Head decoration protein D of bacteriophage lambda stabilizes the phage capsid. The site considered here was a strongly acidic loop and the surface around it, including a largely nonpolar patch on neighboring strands.

Target sequence: MTEFLAGSNRMNFPQPPQLFAGSLEVTTNRRQVADNLKFQQYEVIAIVADKIVKFDPEGDDGSEVAAGIIANSVDTTTATGVAGQWSGFYTGGDFNHAALVWPAALTTLAQRRAVFATTATIAISSVL

The starting binder was an antibody Fv: VH: QVQLVQSGAEVKKPGASVKVSCKASGYTSTKGLIHWVRQAPGQGLEWMGRIKMELNLIKYAPRLQDRVTMTRDTSTSTVYMELSSLRSEDTAVYYCARSYMFKEYYWGQGTTVTVSS VL: DVVMTQSPLSLPVTLGQPASISCKSSQSLLLSYGKNSLNWFQQRPGQSPRRLIYWVSKRASGVPDRFSGSGSGTDFTLKISRVEAEDVGVYYCMQSYDHLQTFGQGTRLEIK

Predicted complex (target, then binder):
Amino acid sequence: MTEFLAGSNRMNFPQPPQLFAGSLEVTTNRRQVADNLKFQQYEVIAIVADKIVKFDPEGDDGSEVAAGIIANSVDTTTATGVAGQWSGFYTGGDFNHAALVWPAALTTLAQRRAVFATTATIAISSVL
Amino acid sequence: QVQLVQSGAEVKKPGASVKVSCKASGYTSTKGLIHWVRQAPGQGLEWMGRIKMELNLIKYAPRLQDRVTMTRDTSTSTVYMELSSLRSEDTAVYYCARSYMFKEYYWGQGTTVTVSS
Amino acid sequence: DVVMTQSPLSLPVTLGQPASISCKSSQSLLLSYGKNSLNWFQQRPGQSPRRLIYWVSKRASGVPDRFSGSGSGTDFTLKISRVEAEDVGVYYCMQSYDHLQTFGQGTRLEIK
């Protein structure tokens, strides 16, 4: 992500995508993050055994069911992070799909909408 | 409860291909993963790969990836496994199995494929 | 590839006596959320397999409580507290750690 500096000719740097695409109620929750994982801000996550894990659309252990969007980057790896951290995540809202971090296999709006198709509190939209 | 119904037995010659179907019936029939597992006579189970029907995401066992192809038809909740360049050691019962949300794991009835000259 | 090794491969038992099957993996099966990705399957003669155990020790629906699983990391055990005639068949461990699955060789349980 390119940083923006107000009032300079650096205004040519792209601005980050808008997170919200509409006015749907924003709701959140918190969970402990599983060990040895690294998350980017606004990454789609799953919950397995009451812990935040990577959303894996090819999983069969519950990680294949998206549970929300992590609010901040988190690192629970032993090398650069802190194990046992808790993090907030969104459980409701209307999100711009381009602002979220998705598994590499999911590249289209249609694929991304399908992830939350049965989650009444989350909508995935495009902002132009 | 989801049921898995497989196509009937096949007899093939070496060098041919076989395509086995697995139809999921019941509601939620397109959810989860469909695995293919084979068992040669008197032998153990060998995982061949799986497909996420809803998203068409496929993973093959590395030993078989050059010869196996999986496809799906979501309108009929059916997956297909095609094995090419058949050899006599491909004689086996071919099972499909569905896994979902760590607790669900169901097996089809099996399809016998016999490869003989 | 993760290699799954079972022992024994043949297990004759007397009705009513306990049975124990070992499964070893070539690498740790411990997932980031504290569960091990180890399953046990039973295949009775002439039937499709069925899952007995998932996450090492959780019994699948309808599985009798005489079946129990234990272990962690690389070493796992299935136990049958009192073998019954209906328990005859082949038992497989299976790992599902990372998008790929592998079965152990199978353990044939027979009544002697």

All structures and changes in binding described here were computed, and none was checked by experiment. The prefixes H: and L: mark the binder's heavy and light chains, unprefixed residues belong to the target, and numbering runs sequentially along each chain rather than following an antibody scheme.

In the starting model, H:R50, H:S99 and L:H99 engaged the loop acids E58, D60 and D56, respectively, while CDR-L1 covered the strand patch. Each mutant was made from the working design, meaning the best so far, and compared with it.

H:R50->K, in CDR-H2, was predicted to be tolerated, with no gain, and was not kept. The arginine had lain against E58, forming a salt bridge and a hydrogen bond to its backbone. Lysine retained only the hydrogen bond, which suggested that a positive group near E58 could suffice without the exact arginine geometry.

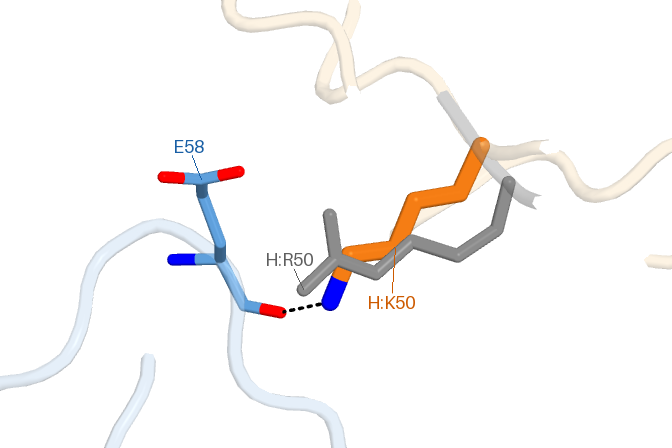
H:R50->K is shown beside E58, with the old side chain in gray, the new one in orange and the target in blue. Here and below, any dashes link polar atoms that lie close in one sampled model; the description keeps to bonds found in a majority of the models.

The mutant H:K59->M, in the same loop, ranked lower and was dropped. The lysine had only grazed E58; methionine made no lasting contact, and H:R50 lost its hydrogen bond to the E58 backbone. Removing a positive charge near so acidic a surface may have been the cost, since electrostatic attraction reaches beyond direct contact.

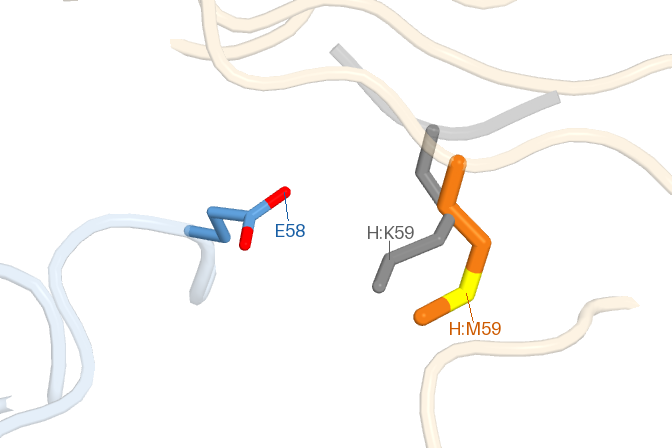
H:K59->M is shown with target residue E58.

L:H99->E, in CDR-L3, was predicted to be severely damaging. The histidine had rested against D56 and hydrogen-bonded to it, whereas the mutant could not be placed reliably on the target. Repulsion between the new carboxylate and D56 was the likely cause, and histidine stayed.

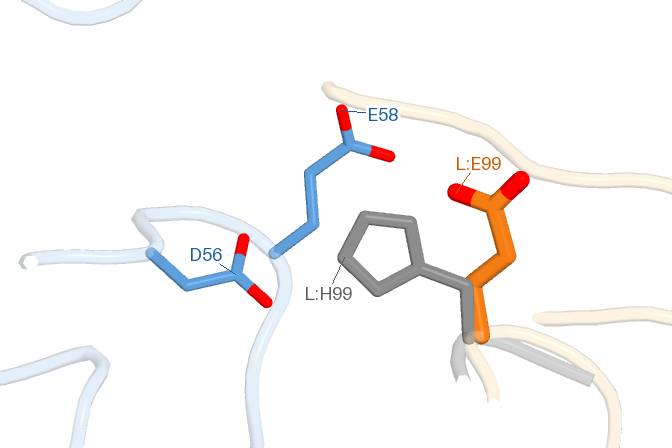
L:H99->E is shown with D56 and E58.

With H:L33->D, in CDR-H1, predicted binding was essentially unchanged, and the edit was not adopted. Leucine had covered E58, G59 and D60, while aspartate merely brushed the latter two, and its neighbors lost some packing against E58 and D60. However, H:K52 now reached E58 and hydrogen-bonded to the G59 backbone, perhaps offsetting those losses.

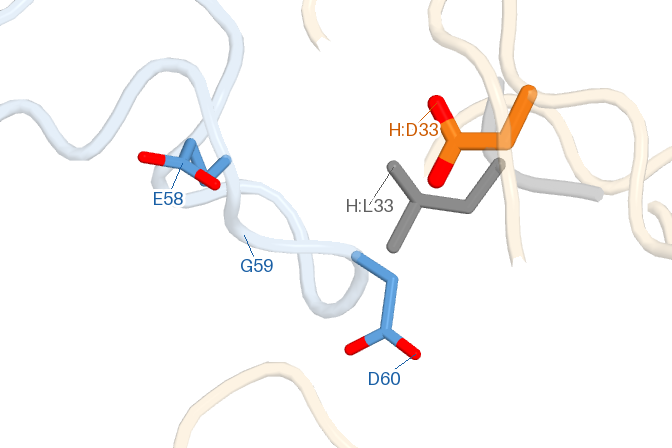
H:L33->D is shown alongside E58, G59 and D60.

H:I58->R, in CDR-H2, was predicted to be harmless but no better, so isoleucine remained. Both side chains made only glancing contact with E58. Extra positive charge apparently earned little at a position where it found no firm partner.

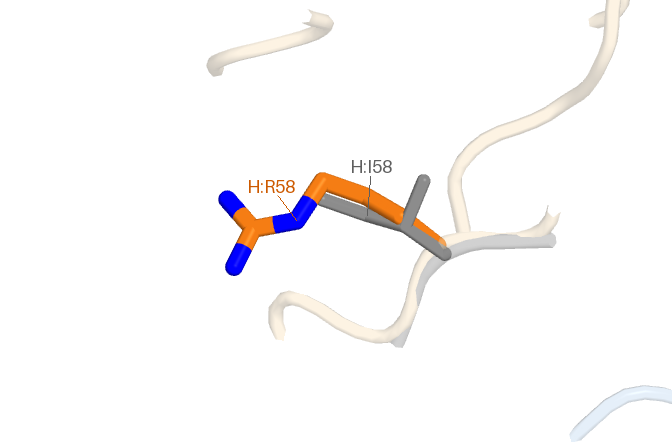
H:I58->R is shown with no target residue near enough to draw.

L:V56->A, in CDR-L2, was predicted to improve binding and entered the working design. Neither valine nor alanine made sustained contact with the target, and across the interface H:R50 gave up its hydrogen bond to the E58 backbone. The contacts did not explain this gain.

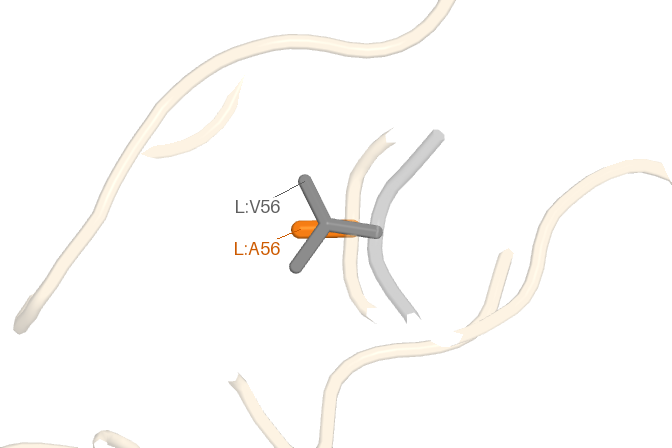
L:V56->A is shown with no target residue within drawing range.

The model judged H:L57->Q, in CDR-H2, much less likely to bind, and it was discarded. Leucine had nestled against E58 and A105. Glutamine held no stable contact, and the antibody adopted a different pose, suggesting that this nonpolar contact helped set the docking orientation.

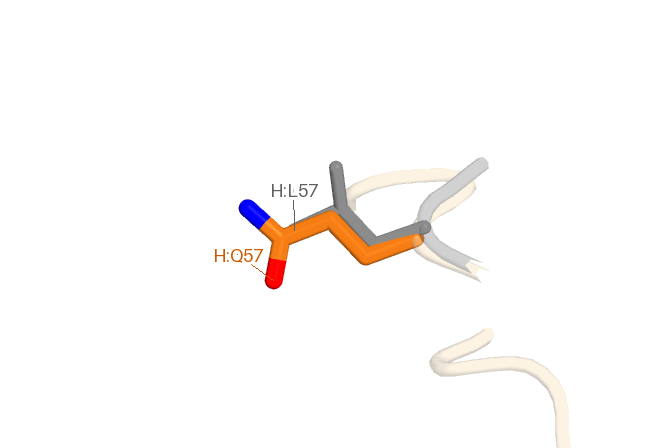
H:L57->Q is shown with the old binder laid onto the new pose and no target residue close enough to draw.

L:H99->K ranked about level with the working design and was not carried forward. Lysine exchanged histidine's hydrogen bond and packing at D56 for a salt bridge and contact with G59, while H:M101 lost touch with V65. Taken with the glutamate mutant, this suggested that the position needed a partner for an acid, whether a hydrogen-bond donor or a full positive charge.

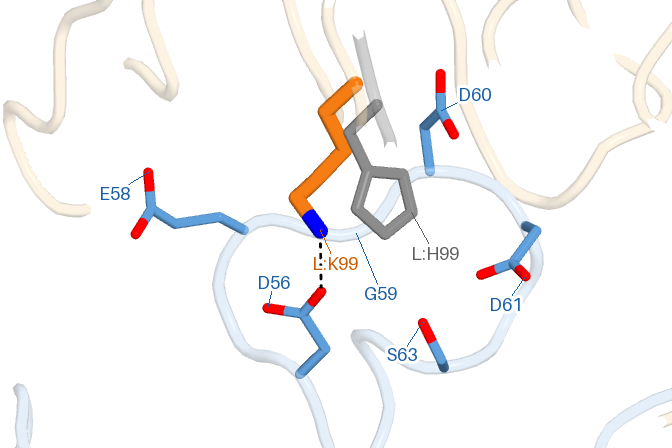
L:H99->K is shown among D56, E58, G59, D60, D61 and S63.

In CDR-H3, H:S99->D was predicted to impair binding greatly and was rejected. The small serine had fitted against D60 and hydrogen-bonded to it; aspartate brought a like charge up to that carboxylate. H:R50 regained its bond to the E58 backbone and H:F102 picked up contact with D60, but the repulsion presumably outweighed both.

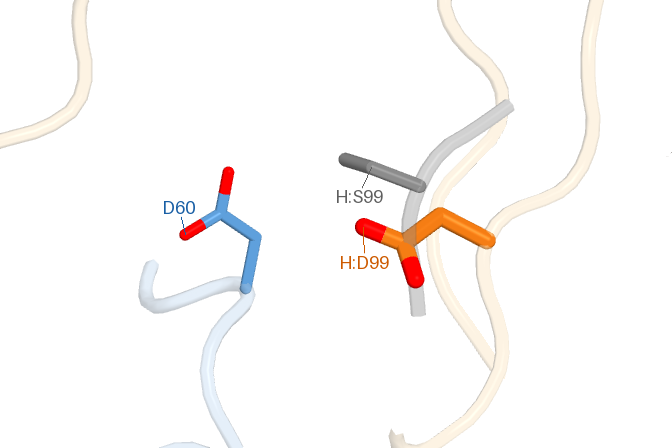
H:S99->D is shown next to D60.

L:Y33->A, in CDR-L1, was predicted to be harmful, so tyrosine stayed. Its ring had spread over V48, A49 and V53, and it had hydrogen-bonded to D61. Alanine reached only V48, and the neighboring L:S32 lost its backbone bond to D35. A methyl group seemed too small to bridge the strand patch and the acidic loop.

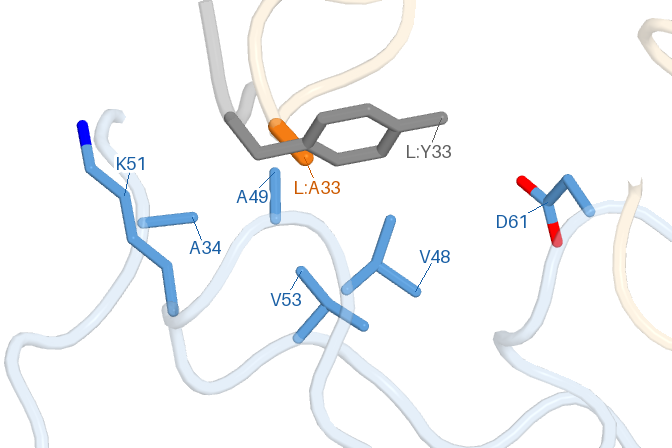
L:Y33->A is shown with A34, V48, A49, K51, V53 and D61.

H:R50->L ranked far lower and was set aside. The edit removed the side chain that had lain along E58 and formed a salt bridge with it, and no trustworthy complex emerged. Since lysine had been tolerated here, the likely requirement was a long, positively charged side chain, for which nonpolar bulk was no substitute.

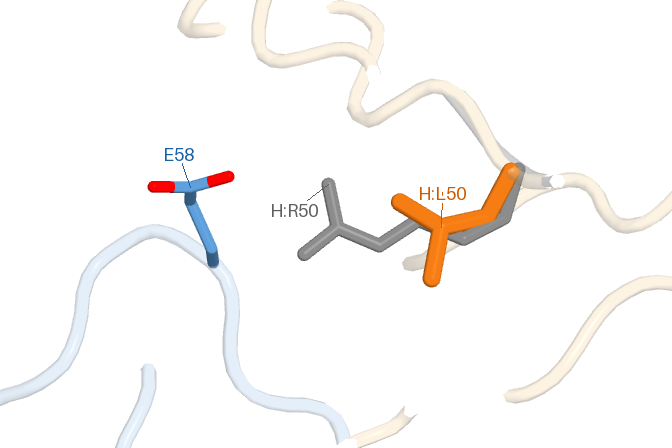
H:R50->L is shown with E58, the mutant laid onto the earlier design's pose.

For L:S32->F, in CDR-L1, the prediction was strongly impaired binding, and serine was retained. It had sat against L37 and made a main-chain hydrogen bond with the backbone of D35. Phenylalanine touched L37 and V53, but the backbone bond disappeared and L:Y33 lost its own contact with V53. The ring probably crowded its neighbor and shifted the loop.

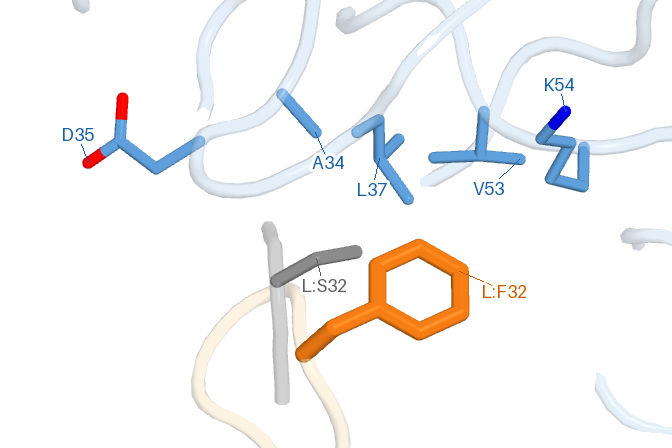
L:S32->F is shown amid A34, D35, L37, V53 and K54.

H:L55->F, in CDR-H2, was predicted to be advantageous and joined L:V56->A in the working design. Leucine had scarcely reached P57. Phenylalanine settled against P57, L106 and the helical residues Q111 and A114. The larger, flat side chain appeared to fill a mostly nonpolar space that leucine had left open.

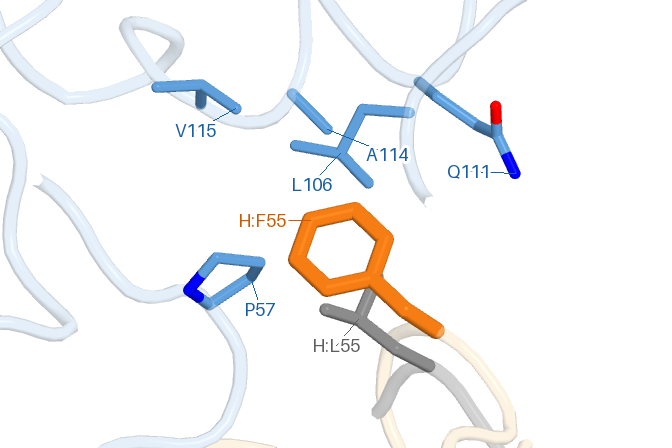
H:L55->F is shown with P57, L106, Q111, A114 and V115.

L:Y33->H was predicted to be neutral and was not taken up. Histidine preserved the contacts with V48, A49 and V53 and the hydrogen bond to D61. It lacked the contact with K51 that tyrosine made in this working design, while L:H99 gained packing against D56. Set beside the alanine result, this pointed to a ring bearing a hydrogen-bonding group as the useful feature.

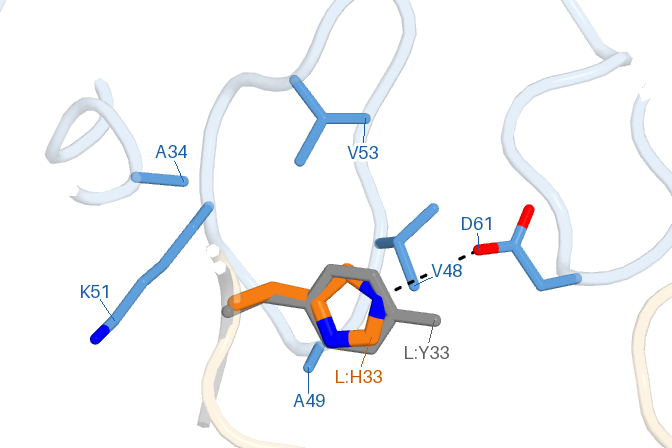
L:Y33->H is shown alongside A34, V48, A49, K51, V53 and D61.

The mutant L:Q101->R, in CDR-L3, was more likely to bind, by the model, and became the working design. Glutamine had only skirted D60, whereas the longer arginine formed a salt bridge with it. H:K59 also gained a salt bridge to E58. Fuller pairing of the loop's acids plausibly accounted for the improvement.

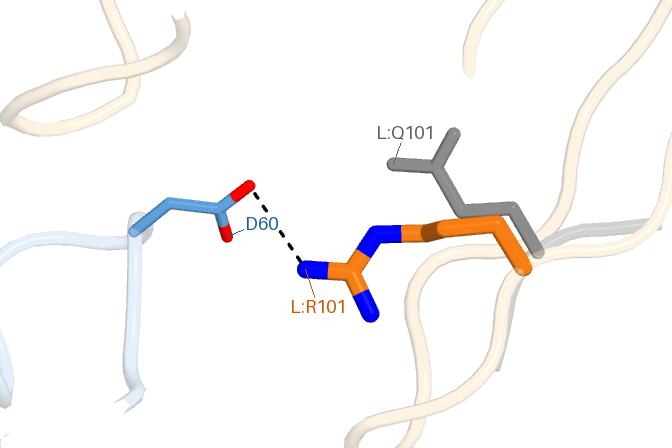
L:Q101->R is shown beside D60.

The best design overall combined L:V56->A + H:L55->F + L:Q101->R. It ranked far higher than the start, and its interface was predicted with confidence.

Final sequence: VH: QVQLVQSGAEVKKPGASVKVSCKASGYTSTKGLIHWVRQAPGQGLEWMGRIKMEFNLIKYAPRLQDRVTMTRDTSTSTVYMELSSLRSEDTAVYYCARSYMFKEYYWGQGTTVTVSS VL: DVVMTQSPLSLPVTLGQPASISCKSSQSLLLSYGKNSLNWFQQRPGQSPRRLIYWASKRASGVPDRFSGSGSGTDFTLKISRVEAEDVGVYYCMQSYDHLRTFGQGTRLEIK

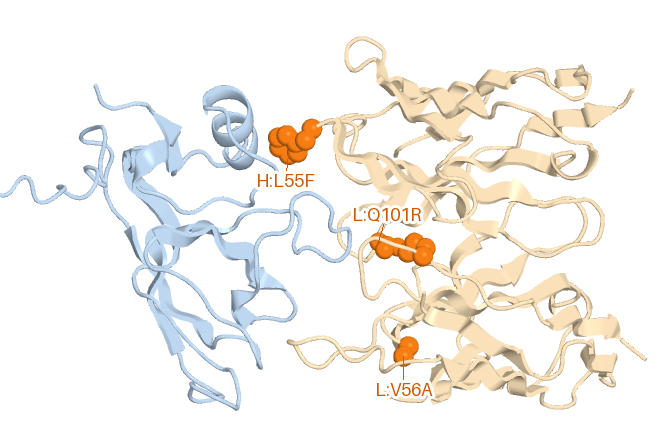
The whole final complex is shown with the target in pale blue, the binder in pale orange and the side chains that differ from the start as orange spheres.

Above all, the predictions favored well-placed partners for the acidic loop: arginine or lysine at H:50 and lysine at H:59 for E58, histidine or lysine at L:99 for D56, and serine at H:99 with arginine at L:101 for D60. Placement seemed to matter more than net charge, since neither arginine at H:58 nor aspartate at H:33 shifted the ranking appreciably.

Around that polar core, they favored phenylalanine at H:55 between P57 and the helix, leucine at H:57, and a hydrogen-bonding ring, tyrosine or histidine, at L:33 over the strand patch. The small serine suited L:32, where the backbone bonded to D35, and alanine was preferred at L:56 for no evident structural reason. The changes to avoid, by the model, were acids at H:99 or L:99, loss of positive charge at H:50 or H:59, a polar replacement at H:57, bulk at L:32 and removal of the ring at L:33.